# Shaping a minibinder against Peptidase M23

The target is Peptidase M23: MKRMISRTAMGLAVAALAVGGLATTAQAAPAAAANNGDPTLTDVYVWATDVNLRQQPTSESPRLAVRSQWWADAVCQTQGQTVRDPAVGTNNWWTAVQEFAGSDIAWVNNLYIRGGQKIAGVPDC

The starting minibinder is: RRPSRRELYERIRRSDQRYKEYLIREIMRLAGGGAADPAFEAELRGLSMEELVRRLRELRARRAQ

In silico complex, binder last:
Amino acid sequence: MKRMISRTAMGLAVAALAVGGLATTAQAAPAAAANNGDPTLTDVYVWATDVNLRQQPTSESPRLAVRSQWWADAVCQTQGQTVRDPAVGTNNWWTAVQEFAGSDIAWVNNLYIRGGQKIAGVPDC
Amino acid sequence: RRPSRRELYERIRRSDQRYKEYLIREIMRLAGGGAADPAFEAELRGLSMEELVRRLRELRARRAQ
């Protein structure tokens, strides 16, 4: 059974929201060089500022990194804890991305990934 | 050198298992003082991930007060 984390989401989503208004909008220079990924994976764009990358699809799990305006290689997506961000929306889908340099997996709530609630082209875990 | 898609899915599965172990250990530490308690551990292993996360959150909230 895939993870179904449908719990509280506000703390970290609020932090990402707080700096989202300060964000440099589109990145003119690609971040792809720091994130040169597997060409067989779907590229997804983390559009917001100070987005938490989590160990699991829940804001209760440890934060592994923080990224802003960042292209990532998406492995799969699954339902997890619902993140509710008053300025952005609500989303219980999370995408597993390959974390740079360590071959680690990190999770990002789909609210902060360009696309719909569930990201087209990213397979289900 | 990039891992294959299969290797990435295996890492996700291992990370999930590692996180469940982390949750169990943290719950036992906060609720039971960290001592070995096989019966309590077995109880926790029978819970879903969602239930484990909820219990840990509640324990952390109580200790923060």

The structures and binding effects described here may be plausible, but all are computed and none is measured.

## The N-terminal loop and helix 1

The first mutant, Arg2Met, is predicted to be harmful. In the starting design, our first template, Arg2 lies in the binder's opening loop against the target's Asp38. With methionine, no reliable binding pose emerges, perhaps because this acidic spot favors a positive charge.

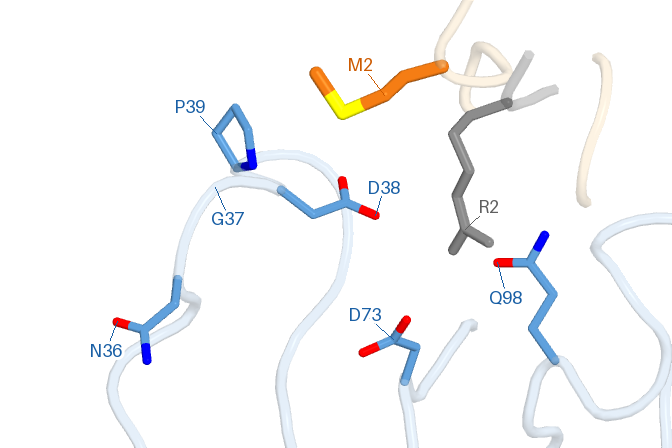
Arg2Met near the target's Asp38 and Pro39, with the old side chain in gray, the new one in orange and target residues in blue. Dashes in these pictures mark polar contacts in a single prediction; the text counts only contacts that most of the models share.

Arg18Tyr, in helix 1, is also predicted to be damaging. The arginine only grazes the target's Gln55, yet the mutant has no convincing pose. So light a contact does not explain the loss.

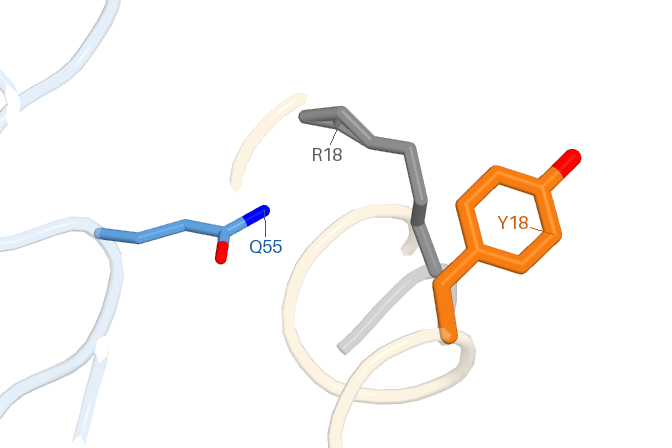
Arg18Tyr beside the target's Gln55.

Ile12Ala is predicted to stabilize the complex, and it becomes the template. Isoleucine rests on the target's Ile105, whereas alanine meets Trp107 in a shifted pose. The binder's Leu8 trades Leu41 for Ile105, and its Arg13 reaches Cys125, though its Ser15 loses a backbone hydrogen bond to Gln56. A smaller side chain probably lets the helix settle more comfortably.

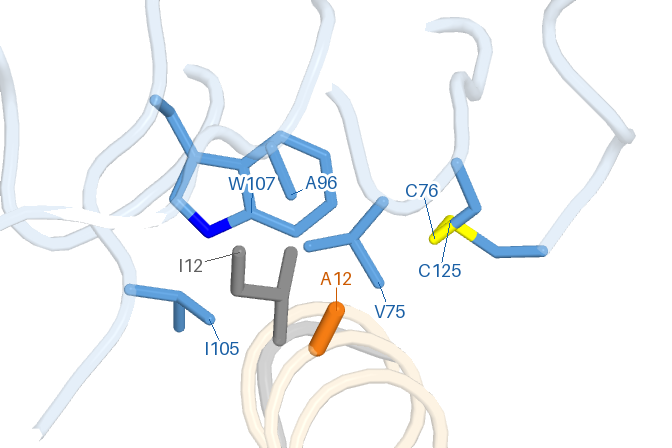
Ile12Ala near the target's Ile105 and Trp107, with the old binder laid onto the new pose.

Near the start of helix 1, Arg5Met is predicted to destabilize the complex. Arginine leans on the target's Leu41, and methionine extends that contact to Pro39 and Thr40. The wider packing brings no benefit, possibly because this site prefers a charged, hydrogen-bonding tip.

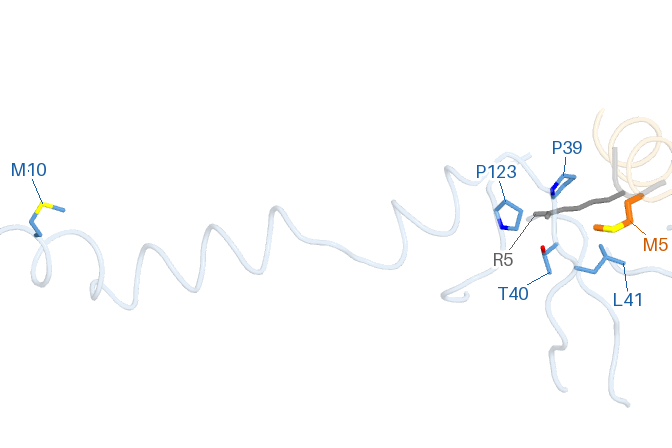
Arg5Met beside the target's Pro39, Thr40 and Leu41.

## Helix 3 and the far end of helix 1

The double swap Val53Thr/Arg57His is predicted to be harmless, with no real gain, so the template stays. Both original helix 3 residues merely brush the target's Gln81. Threonine skims Gln79 and Gly80, while histidine packs against Thr82 and hydrogen-bonds to it. A new bond evidently need not improve a design.

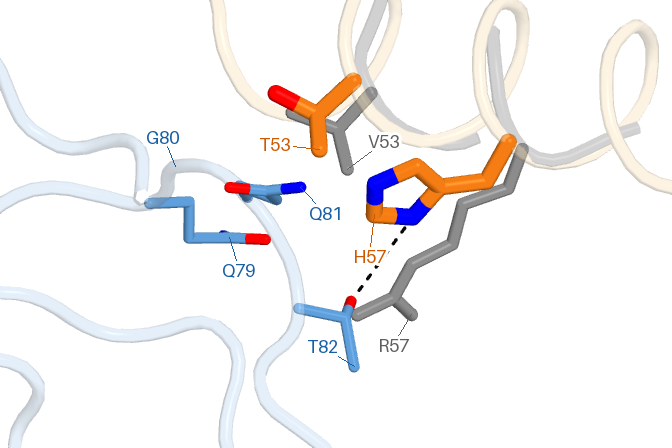
Val53Thr/Arg57His near the target's Gln79 to Thr82, with the old binder laid onto the new pose.

Tyr19Gln/Val53Gln is predicted to be severely damaging, leaving no dependable pose. In the template, Tyr19 lies against the target's Gln56 and Thr58, while Val53 hardly makes contact. Losing the broad aromatic ring is the likelier cause, but the swaps are not tested separately.

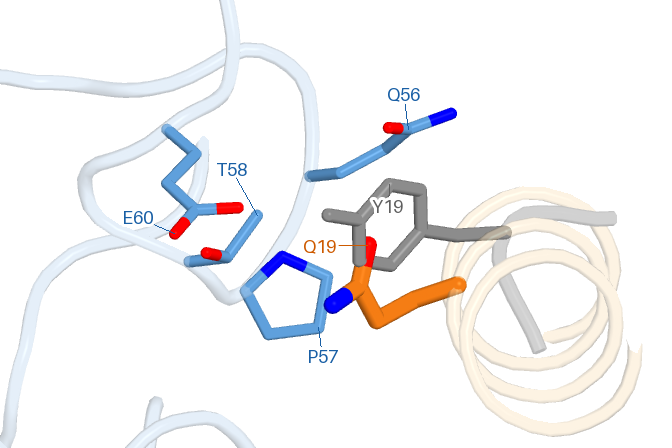
Tyr19Gln beside the target's Gln56, Pro57 and Thr58.

## The middle of helix 1

Arg11Gln/Ala12Glu is predicted to be very harmful, and again no pose can be trusted. The template's Arg11 hydrogen-bonds to the backbone of the target's Ser103 and forms a salt bridge with Asp104, while its Ala12 sits on Trp107. The mutant removes the bridge's positive charge and puts an acid at a snug, largely nonpolar site. Either could be responsible.

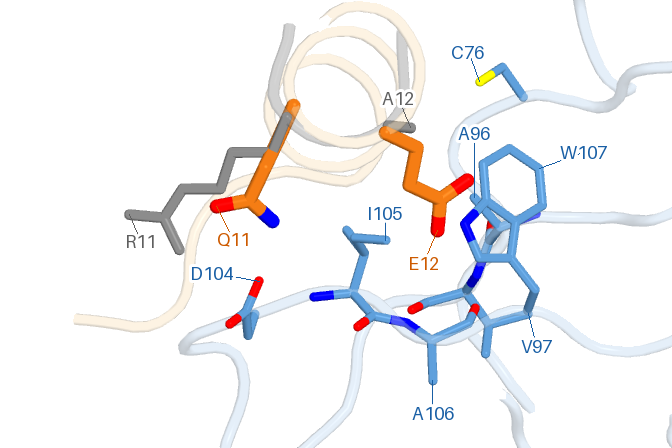
Arg11Gln/Ala12Glu near the target's Asp104, Ile105 and Trp107, with the mutant laid onto the template's pose.

Asp16Met is predicted to be advantageous and is carried forward. Aspartate hydrogen-bonds to the target's Thr78 and touches Trp107. Methionine gives up the bond but packs against both residues and Cys125 too. Elsewhere, the binder's Tyr22 gains a hydrogen bond to Glu60, and its Glu50 reaches Gln79. A flexible, greasy chain seems to suit the surface around the tryptophan better than a short, charged one.

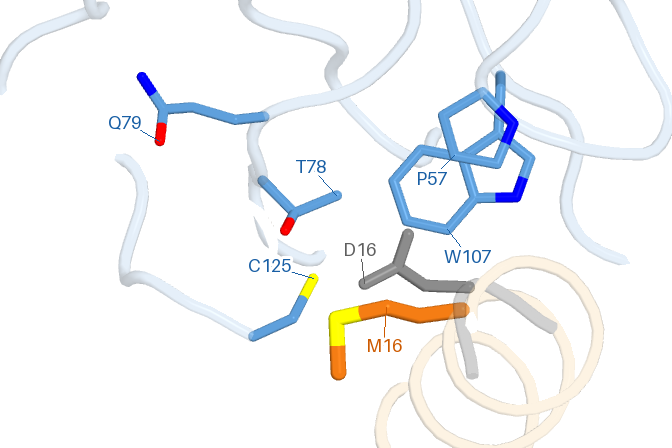
Asp16Met among the target's Thr78, Trp107 and Cys125.

Arg13Gln is predicted to be tolerated, changing little, and is not adopted. Both side chains hydrogen-bond to the backbone of the target's Cys125, which suggests that the bond matters more than the charge.

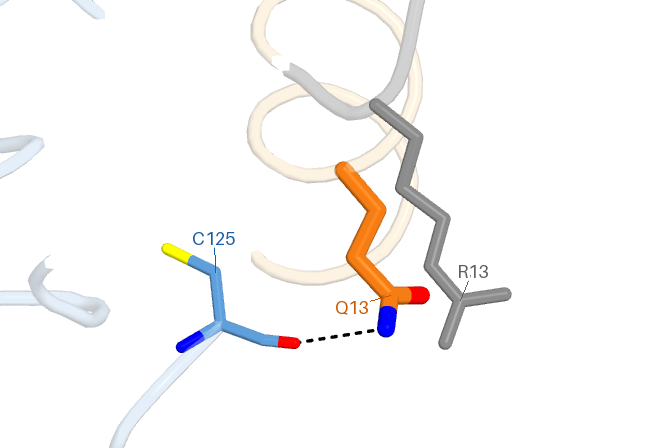
Arg13Gln beside the target's Cys125.

Met16Phe is predicted to destabilize the complex greatly. Phenylalanine keeps the target's Thr78 and picks up Pro57, but loses methionine's contacts with Trp107 and Cys125. The binder's Arg11 also loses its salt bridge to Asp104. Being hydrophobic is apparently not enough: a rigid ring may not fit where methionine can bend.

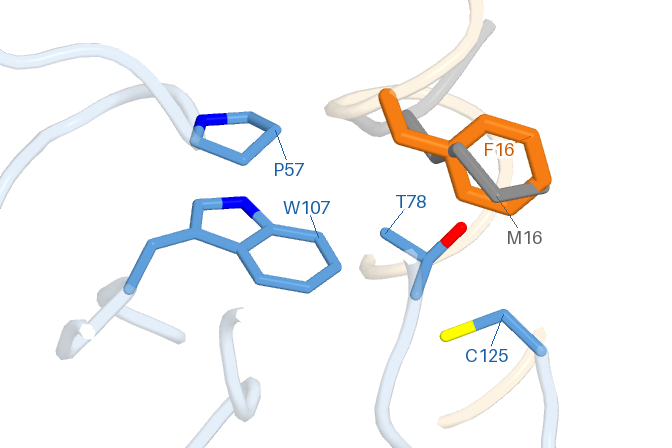
Met16Phe near the target's Pro57, Thr78, Trp107 and Cys125.

Ala12Arg, too, is predicted to be highly damaging, with no credible pose. Alanine sits just within reach of the target's Val75, Cys76, Ala96, Ile105 and Trp107. A long, charged chain probably has no room there, consistent with alanine outdoing isoleucine and with the poor showing of the glutamate mutant.

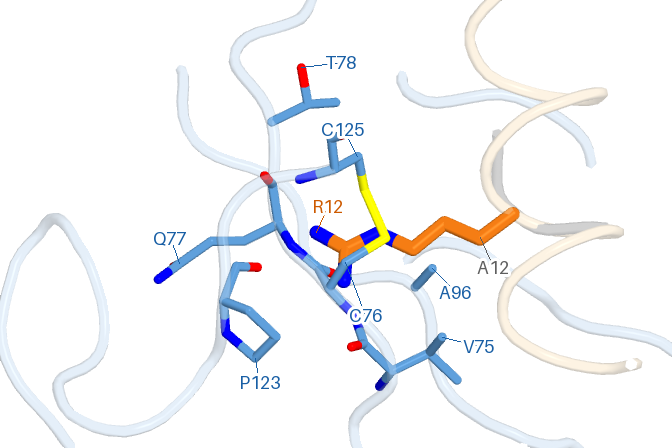
Ala12Arg near the target's Val75, Cys76 and Ala96, with the mutant laid onto the template's pose.

## Back at the N-terminal end

Pro3Leu/Tyr9Ile is predicted to be helpful, and both swaps enter the template. In the opening loop, proline only brushes the target's Gln98, while leucine packs against Ser103. In helix 1, isoleucine keeps tyrosine's packing on Cys76 and Cys125 but drops Val75 and the hydrogen bonds to the backbone of Asp124 and Cys125.

The pose shifts as well. The binder's Arg2 settles on Asp38, and its Arg5 bonds to Thr42 and the Ala74 backbone, while its Ser15 loses bonds to Gln55 and Trp107. The gain may come from this reseating, and neither swap can claim it alone.

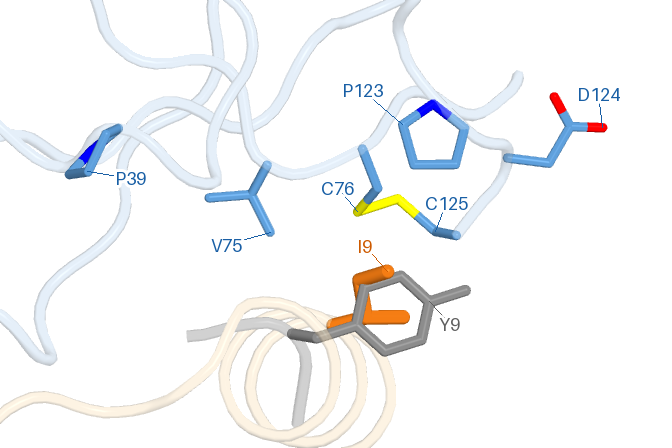
Tyr9Ile beside the target's Val75, Cys76, Asp124 and Cys125.

## Helix 3 and outlying positions

Arg14Glu/Glu50Asp is predicted to be harmful. Position 14 has no lasting target contact with either side chain. The template's Glu50 packs against the target's Gln81 and Thr82, hydrogen-bonding to the threonine's side chain and backbone. Aspartate instead touches Gln79 and bonds to Asn92. The binder shifts, its Arg2 leaving Asp38 and its Arg5 releasing Thr42 and Ala74.

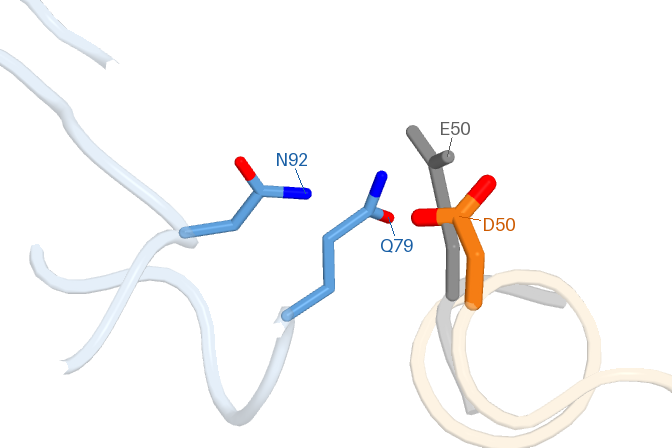
Glu50Asp near the target's Gln79 and Asn92, with the old binder laid onto the new pose.

For Glu50Asp/Arg62Ala, the predicted effect is damaging. Position 62 makes no steady contact before or after, while Asp50 leaves the target's Gln81 and Thr82 for Gln79. The pose moves, and the binder's Arg2 and Arg5 lose the same partners.

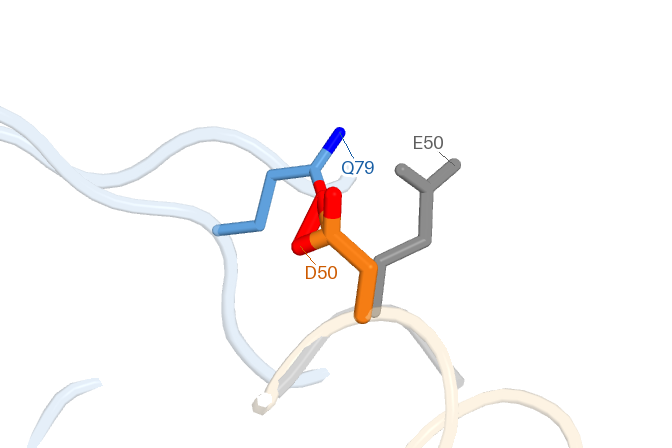
Glu50Asp near the target's Gln79, with the old binder laid onto the new pose.

Arg13Gln/Glu50Asp is likewise predicted to destabilize the complex. Gln13 preserves arginine's contacts with the target's Cys125, but Asp50 trades Gln81 and Thr82 for Gln79 and Asn92 as the binder moves. Since Arg13Gln was neutral in an earlier template, suspicion falls on the aspartate.

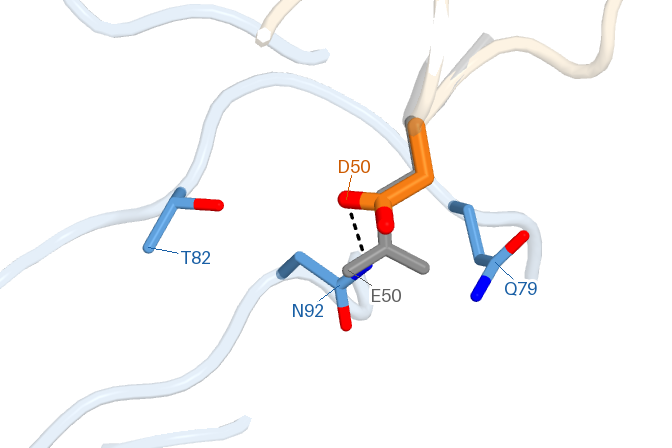
Glu50Asp near the target's Gln79, Thr82 and Asn92, with the old binder laid onto the new pose.

On its own, Glu50Asp is predicted to be harmful. Aspartate bonds to the target's Asn92 in place of Thr82, and the binder's Arg2 and Arg5 again lose their holds on Asp38, Thr42 and Ala74. This swap could therefore account for the losses in the paired mutants. The charge is unchanged, so glutamate's extra methylene probably supplies the reach to Thr82.

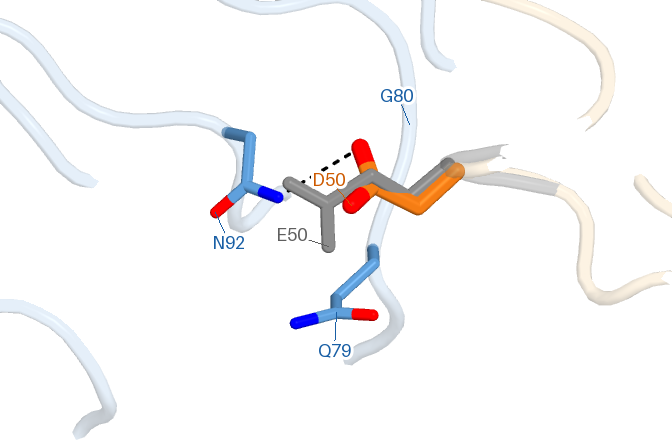
Glu50Asp near the target's Gln79, Gly80 and Asn92.

Gly33Ala is predicted to be harmless but offers no advantage, and the template stands. Neither residue at this loop position keeps in contact with the target.

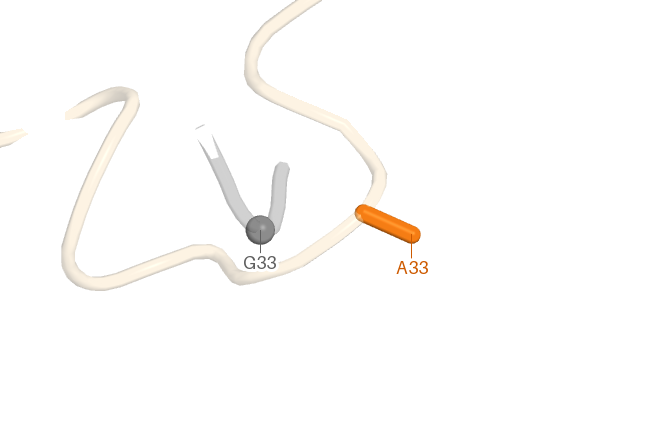
Gly33Ala, with no target residue close enough to be drawn.

## What the target wants

The best design carries Pro3Leu/Tyr9Ile/Ile12Ala/Asp16Met: RRLSRRELIERARRSMQRYKEYLIREIMRLAGGGAADPAFEAELRGLSMEELVRRLRELRARRAQ

It is predicted to bind far better than the starting design, with a confidently modelled interface.

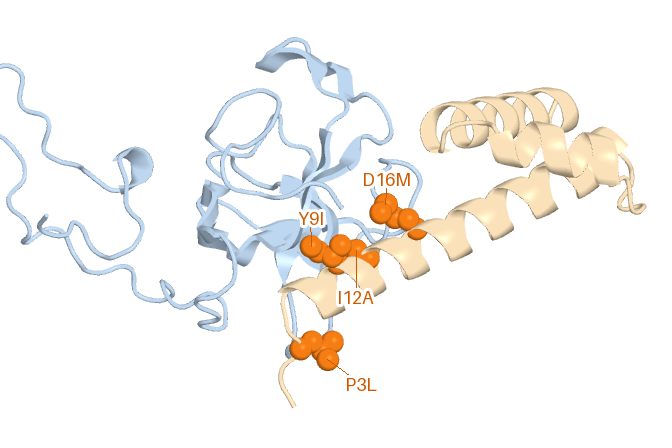
The final complex, with the target in pale blue, the binder in pale orange and the side chains that differ from the start as orange spheres.

Helix 1 carries most of the interface. The predictions favor a small residue at binder position 12, against the target's Trp107, and a flexible hydrophobic one at 16, among Pro57, Thr78, Trp107 and Cys125. The binder's Leu8 and Tyr19 extend the packing, as do Leu3 and Ile9, which are favored as a pair.

Around this core, the predictions favor long polar side chains: Arg2 at the target's Asp38, Arg5 at Thr42 and nearby backbone, and Glu50 at Thr82. The binder's Arg11 bonds to the Ser103 backbone, and position 13 accepts arginine or glutamine at Cys125. Arg57 forms a salt bridge with the target's Glu60, though an earlier template tolerated its replacement.

The predictions argue against bulk or charge at binder position 12, phenylalanine or aspartate at 16, methionine at 2 or 5, tyrosine at 18, and shortening Glu50 to aspartate.